# Tuning a nanobody against a Bacillales YopX domain protein

An arginine stood out in the binding site, rising from a strand where all three CDR loops of the nanobody could reach it. It belonged to the target, a YopX protein domain-containing protein from Bacillales. Every structure and outcome described here came from computation, and none was measured in an assay.

Target sequence: MIKNGNYCIFKGEEYEMTEDMDGNLLILTDNPLSIKEGFIDRFNSKVFSKIVTPHEITNCYSIRTKGKLDGKVVNISKETTDQYYIGTSDSIIAQELGLEQTDKYYYDKWIPKDQVEVFEEKIDIKF

Starting nanobody sequence: QVQLQESGGGLVQAGGSLRLSCAASGRTFLIQSMGWFRQAPGKEREFVAAVDRFKGGTYYADSVKGRFTISRDNAKNTVFLQMNSLKPEDTAVYYCAGFSSVSFPFLEGDVSYWGKGTQVTVSS

The two are predicted to dock like this:
Amino acid sequence: MIKNGNYCIFKGEEYEMTEDMDGNLLILTDNPLSIKEGFIDRFNSKVFSKIVTPHEITNCYSIRTKGKLDGKVVNISKETTDQYYIGTSDSIIAQELGLEQTDKYYYDKWIPKDQVEVFEEKIDIKF
Amino acid sequence: QVQLQESGGGLVQAGGSLRLSCAASGRTFLIQSMGWFRQAPGKEREFVAAVDRFKGGTYYADSVKGRFTISRDNAKNTVFLQMNSLKPEDTAVYYCAGFSSVSFPFLEGDVSYWGKGTQVTVSS
């Protein structure tokens, strides 16, 4: 599973963390059993959320999932069962890896998972 | 609740320099990338530059590469755009933009937080 976002620990478990339109801090999960813990499907999306205060969470961090291909570091933004969607804004790396320009500022391509060494970069967040 | 405030715009002669600042306040830890878009009169708003929280994360539109430098002071939650060798075609309202999610490329539609904008005018 690709992790790209902000995360925190709530009651010993990792959750993705965001903010709603009213400025409330939200934690998110796709686990329907979370309803027992006061999560609700606010958006009818099968994504369950709970409004929390900073006091209720610990160990907050950002994760970016990246890949290494032919000695080059790329971003990984999506996946299928057997492929990663890799990309970069660096035109030299893009040329060397054969990526296609799909936007004015970005080059990307679907690539088989077995060609990419996946790793995460993590930055701690302090409230 | 995140708020972005630009400063540093103004009038400058071609070939001159300006430095824009954008200070973020509120739950700034939600911002993973910050950057700048600009809108010239009669044109659509376009990406200029962005800086990411993660290593290797500076990005530039081709039209500004080599002339503009983006940087970030994480302790102050502030992003700077150093604009050198300014041209009349750089005249625009410059908007600070904050992204709360990882979005590549930096699309206008994915911006989570906008500043009010600051005018940059480059005279010939």

Residues are numbered sequentially along each chain, without an antibody scheme. The arginine, target R64, formed a salt bridge with binder D52 and a hydrogen bond with binder Q32, while binder F54, V102 and F104 gathered around it. CDR1 laid F29 on a hydrophobic patch of the target and paired R27 with target E19. CDR2 reached target S89 and the strand carrying E121 to I123, and CDR3 extended to target D103 and Y106.

## Trial 1: F104Q

Due to F104Q in CDR3, the predicted interaction was severely undermined. The phenylalanine had rested against target R64, N75 and Y106, and with glutamine the binder could not be placed reliably. A flexible amide was probably a poor substitute for a flat ring among those side chains.

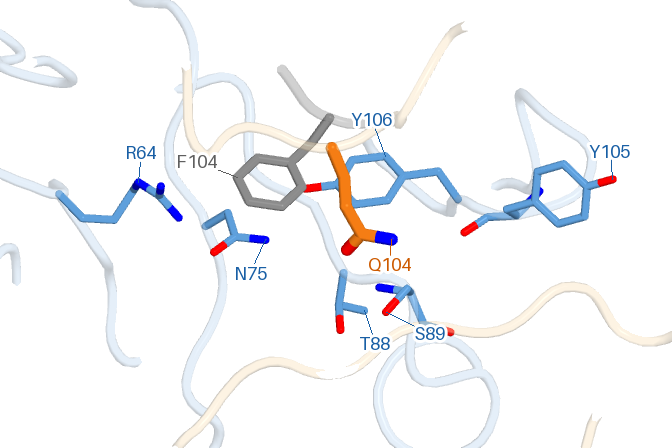
F104Q laid onto the earlier pose, with the old side chain gray, the new one orange, and target residues including R64, N75 and Y106 blue. Here and below, any dashes link polar atoms that lie close in one sampled model; only those that persist from model to model count as bonds in the text.

## Trial 2: F104R

The predicted affinity conferred by F104R fell far behind that of the starting design. Again, no dependable binding mode emerged. Besides removing the ring, this replacement would have put a positive charge near target R64, though the glutamine result suggested that losing the ring was damaging enough.

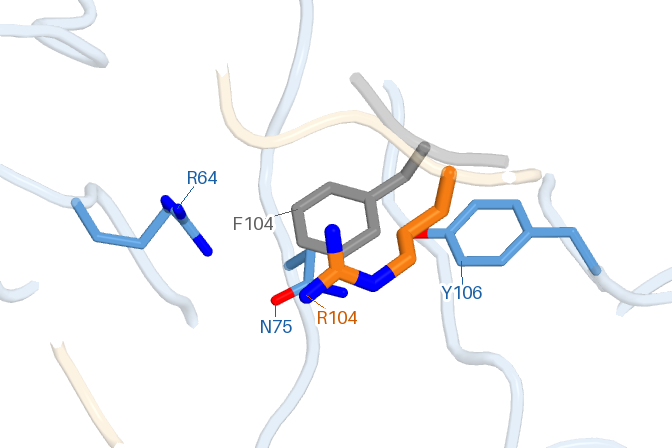
F104R laid onto the earlier pose, beside target R64, N75 and Y106.

## Trial 3: K55Y

Put simply, K55Y in CDR2 was predicted to make the binder stick less tightly. The lysine had hydrogen-bonded to target K66 through its backbone, which tyrosine could in principle also do. The variant's placement was uncertain, so the contacts left the loss unexplained.

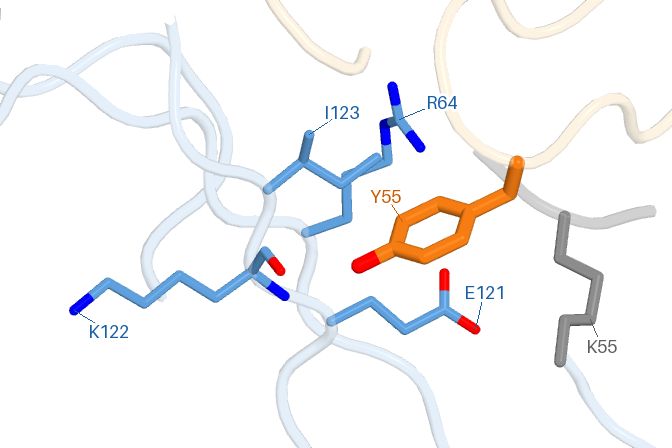
K55Y with target R64, E121, K122 and I123.

## Trial 4: P105R

The takeaway for P105R in CDR3 was that predicted binding improved. Proline had simply leaned on target D103 and Y106. Arginine stayed against D103, formed salt bridges with target D103 and D108, and hydrogen-bonded to target T102. A long cationic side chain apparently suited this acidic corner.

Elsewhere, the backbone hydrogen bond to target N6 passed from binder L30 to F29, and binder R53 lost touch with target I123. P105R was carried forward.

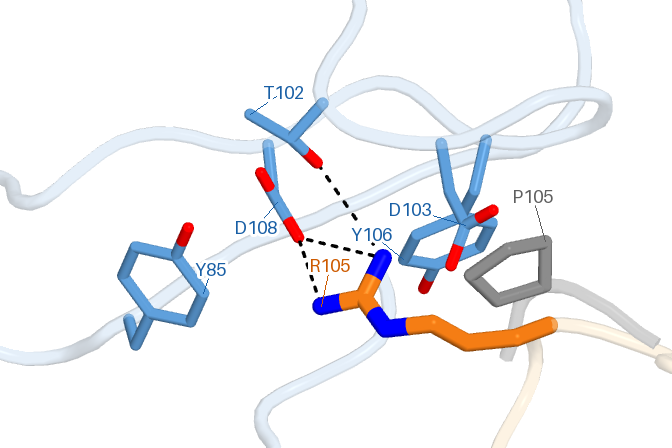
P105R with target T102, D103, Y106 and D108.

## Trial 5: L30D

With L30D in CDR1, the modelled interaction was greatly weakened relative to the best design so far. Leucine had lain against target T18 and E19, whereas the aspartate variant had no trustworthy pose. Repulsion between the new carboxylate and E19 was a plausible cause.

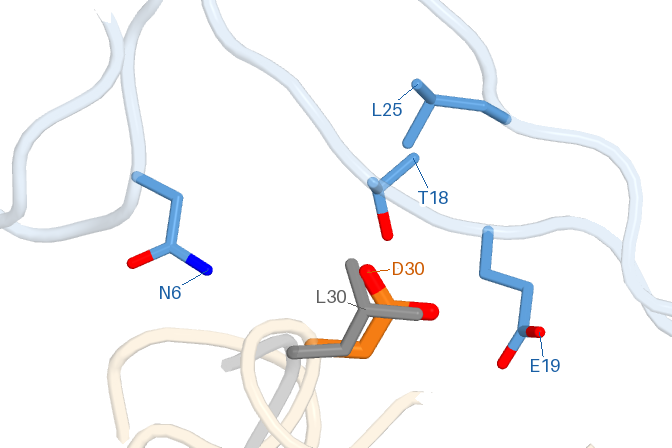
L30D laid onto the earlier pose, near target N6, T18, E19 and L25.

## Trial 6: Y113D

The computed affinity with Y113D in CDR3 trailed that of the best design so far by a wide margin. Tyrosine had hydrogen-bonded to target E19, and after the replacement the complex could not be modelled with confidence. Aspartate is much shorter, normally cannot donate such a bond, and would probably have repelled the glutamate.

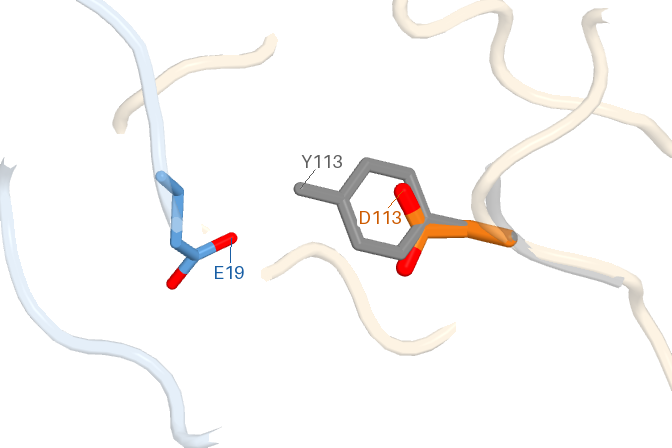
Y113D laid onto the earlier pose, with target E19.

## Trial 7: L30K

In short, L30K left the binder predicted to stick about as tightly as before. Lysine gave up the leucine's contact with target T18 but stayed against target E19 and formed a salt bridge with it. Binder R27 also gained packing against E19, while binder Q1 lost a backbone hydrogen bond to it and binder F29 drew away from target M17 and I125. The gains and losses may have cancelled, and leucine was retained.

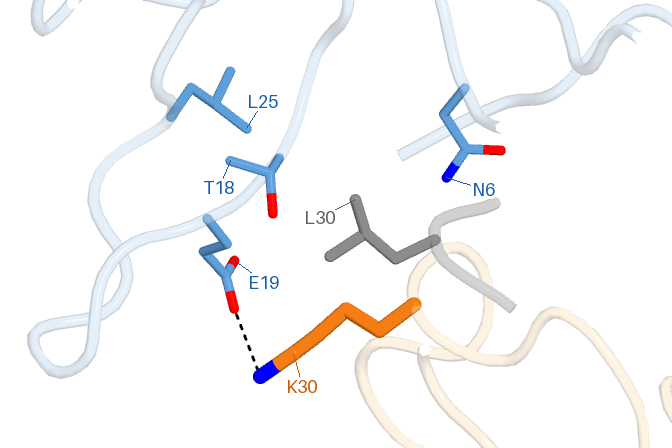
L30K with target N6, T18, E19 and L25.

## Trial 8: L30Y

For L30Y, the upshot was that predicted binding deteriorated sharply. The leucine's fit against target T18 and E19 gave way to an uncertain complex. Since flexible lysine had been tolerated, the likely trouble was the bulk and rigidity of the ring.

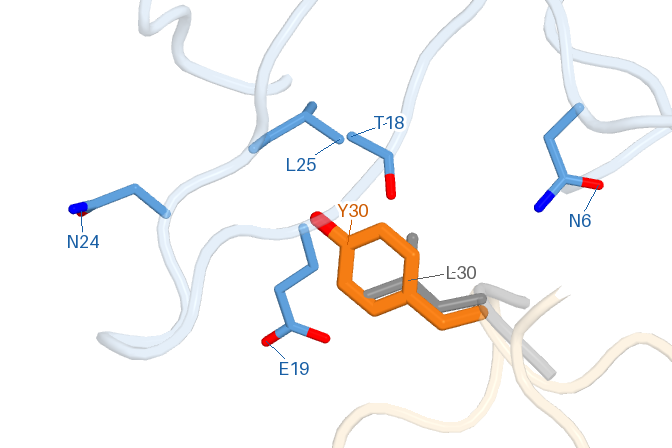
L30Y among target N6, T18, E19, N24 and L25.

## Trial 9: F54W

Due to F54W in CDR2, the computed interaction was badly undermined. Phenylalanine had nestled between two target strands, touching S62, I63 and R64 on one and E121, K122 and I123 on the other. The tryptophan variant found no convincing placement, perhaps because the indole was too large for that space.

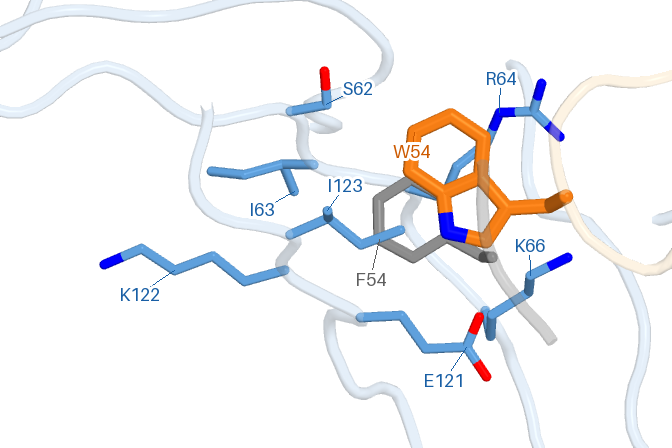
F54W with target S62, I63, R64, E121, K122 and I123.

## Trial 10: L107Y

The predicted affinity conferred by L107Y in CDR3 exceeded that of the best design so far. Leucine had only grazed target D103, and tyrosine hydrogen-bonded to it. Its longer reach and terminal hydroxyl probably turned a nearly idle position into another partner for the acidic corner. L107Y was carried forward alongside P105R.

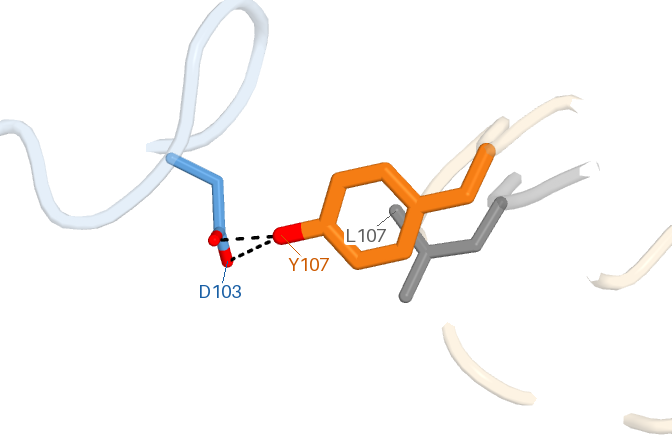
L107Y beside target D103.

## Trial 11: K55T

Put simply, K55T was expected to make the binder hold on far less tightly. Threonine settled against target R64, and the backbone hydrogen bond to target K66 disappeared. Next door, binder F54 lost target I63, E121 and K122, although binder R105 gained a hydrogen bond to the backbone of target T102. The branched side chain may have bent CDR2 and partly unseated F54. With tyrosine also unfavorable here, lysine seemed to support the loop's fit.

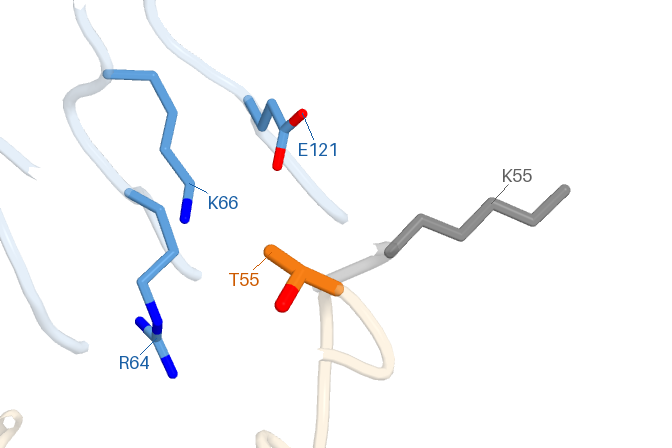
K55T with target R64, K66 and E121.

## Trial 12: Q32N

The takeaway for Q32N in CDR1 was that modelled binding deteriorated. Glutamine had touched target G5 and hydrogen-bonded to target N6 and R64. Asparagine kept N6 but bonded to target S62 in place of R64, presumably because it was a methylene shorter.

Binder V102 picked up the G5 contact, but binder F29 and K55 lost their backbone hydrogen bonds to the target, and binder F54 lost target K122. Glutamine stayed.

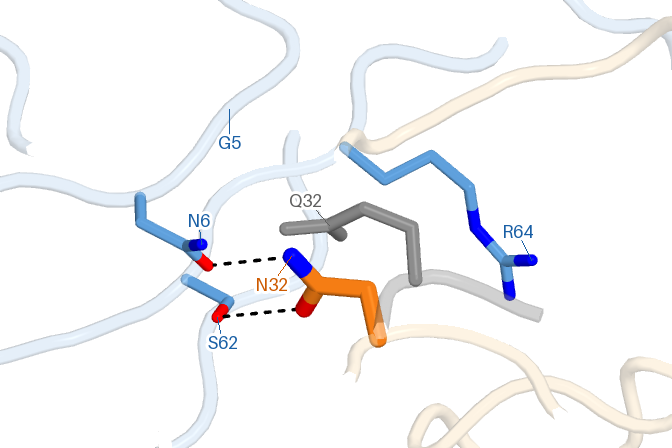
Q32N with target G5, N6, S62 and R64.

## Trial 13: F54Y

With F54Y, the predicted interaction was much weakened. Tyrosine held on to target S62 and I123 but lost I63, R64, E121 and K122. Binder K55 shifted against target E121 and I123, giving up its backbone bond to target K66. Together with the tryptophan result, this suggested a snug site that could not accommodate even an added hydroxyl.

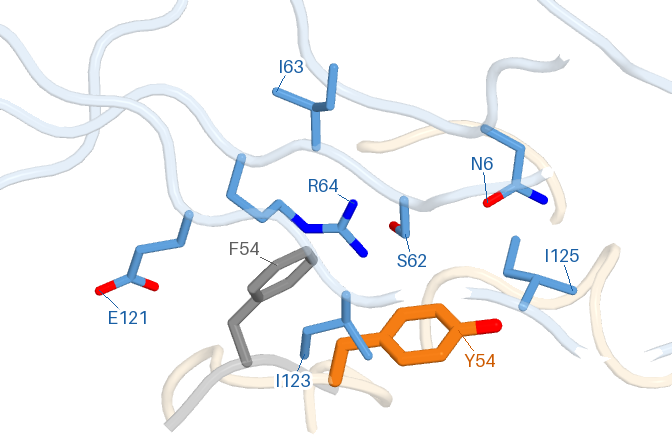
F54Y with target S62, I63, R64, E121 and I123.

## Trial 14: F29H

The expected affinity with F29H in CDR1 lagged far behind that of the best design so far. Phenylalanine had covered target M17, L25, I125 and F127 while its backbone bonded to target N6. The histidine variant could not be positioned reliably. A smaller, polar ring was probably ill suited to so greasy a patch, whose side chains offered little to satisfy its nitrogens.

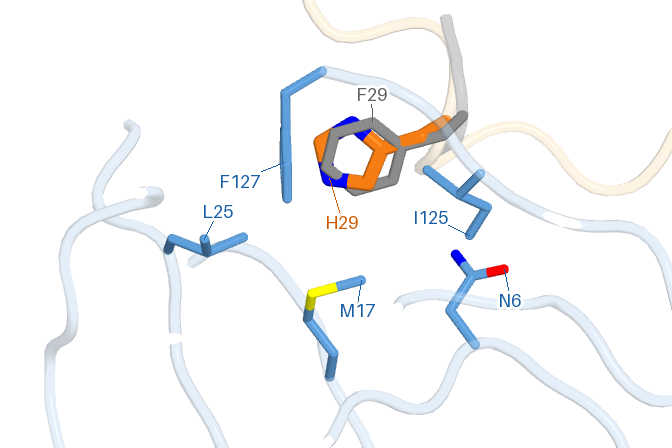
F29H laid onto the earlier pose, with target N6, M17, L25, I125 and F127.

## Trial 15: F104Y

In plain terms, F104Y was predicted to leave the binder sticking much as before. In the best design so far, phenylalanine lay against target N75, S77 and Y106. Tyrosine kept N75 and Y106, and binder K55 lost its backbone bond to target K66 at little apparent cost. Set beside glutamine and arginine, this implied that the aromatic ring was what mattered. Phenylalanine was retained.

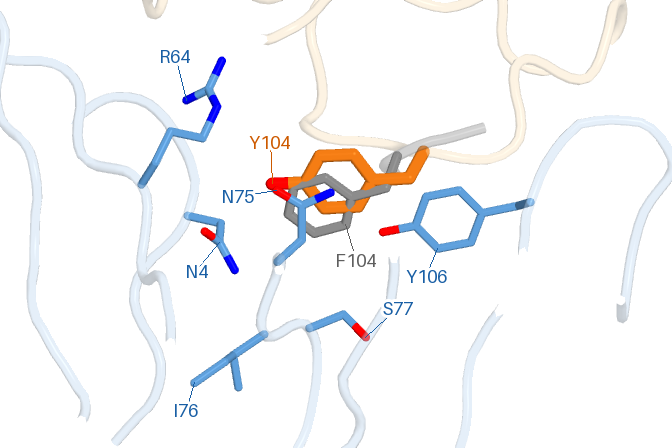
F104Y with target R64, N75, S77 and Y106.

## Trial 16: Y59T

For Y59T in CDR2, the upshot was better predicted binding. Tyrosine had merely rested on target S89. Threonine kept that contact, added a hydrogen bond to S89 and touched target Y105, while binder R53 regained target I123. A compact side chain with its hydroxyl near the backbone may have fitted these target loops more closely. Y59T was carried forward with P105R and L107Y.

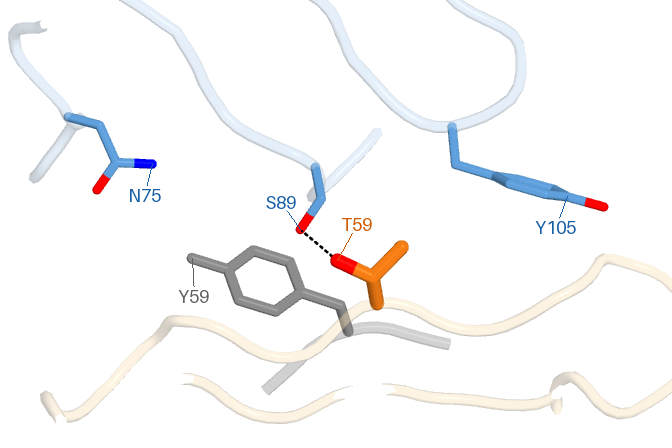
Y59T with target N75, S89 and Y105.

## Trial 17: R105P

Due to R105P, which restored the original CDR3 proline, the computed interaction was severely undermined. Arginine had been hydrogen-bonding to target T102, lying against target D103 and Y106, and forming a salt bridge with target D108. Without it the binding mode became uncertain, supporting the view that it anchored this corner. The contacts did not explain why removing it cost more than adding it had gained. Arginine stayed.

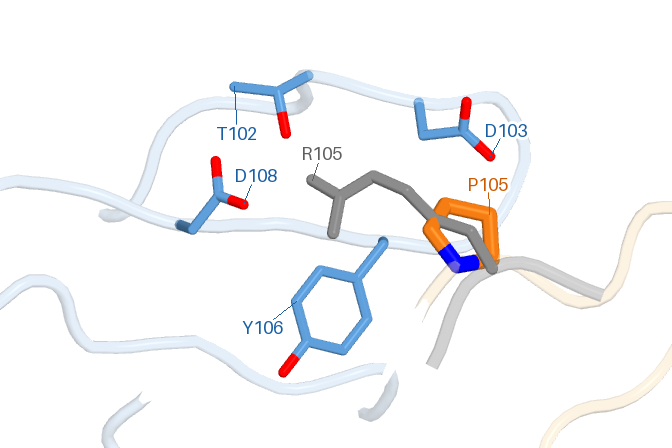
R105P laid onto the earlier pose, with target T102, D103, Y106 and D108.

## Y59T, P105R and L107Y together

The best design overall carried Y59T, P105R and L107Y. It was predicted to bind far better than the starting nanobody, and its interface was modelled with confidence.

Final sequence: QVQLQESGGGLVQAGGSLRLSCAASGRTFLIQSMGWFRQAPGKEREFVAAVDRFKGGTTYADSVKGRFTISRDNAKNTVFLQMNSLKPEDTAVYYCAGFSSVSFRFYEGDVSYWGKGTQVTVSS

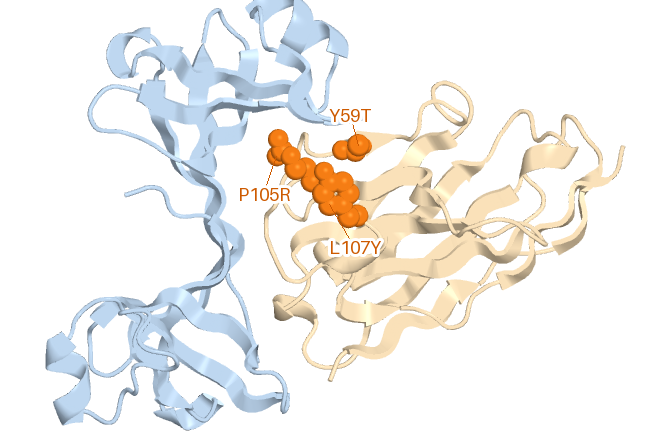
The whole final complex, with the target pale blue, the binder pale orange, and the side chains changed by Y59T, P105R and L107Y as orange spheres.

## What this target wanted from a binder

The predictions favored aromatic anchors at binder positions 29, 54 and 104. Phenylalanine at 29 suited the hydrophobic patch of target M17, L25, I125 and F127, where histidine fared poorly. Position 54 favored phenylalanine over larger rings between the target strands. Position 104 accepted phenylalanine or tyrosine against target N75 and Y106, but neither glutamine nor arginine.

Near target R64, they favored the reach of glutamine at binder position 32 over asparagine, and lysine at 55 over threonine or tyrosine. The salt bridges from binder D52 to target R64 and from binder R27 to target E19 persisted, though neither binder residue was varied. Around target E19, binder position 30 tolerated leucine or lysine and 113 favored its tyrosine. Aspartate at either position, or tyrosine at 30, was strongly disfavored.

The predicted gains all came where simple or marginal packing acquired a polar partner: arginine at binder position 105 and tyrosine at 107 for the acidic corner of target D103 and D108, and threonine at binder position 59 for target S89. Overall, the predictions favored adding such partners while keeping the aromatic anchors seated and negative charge away from target E19.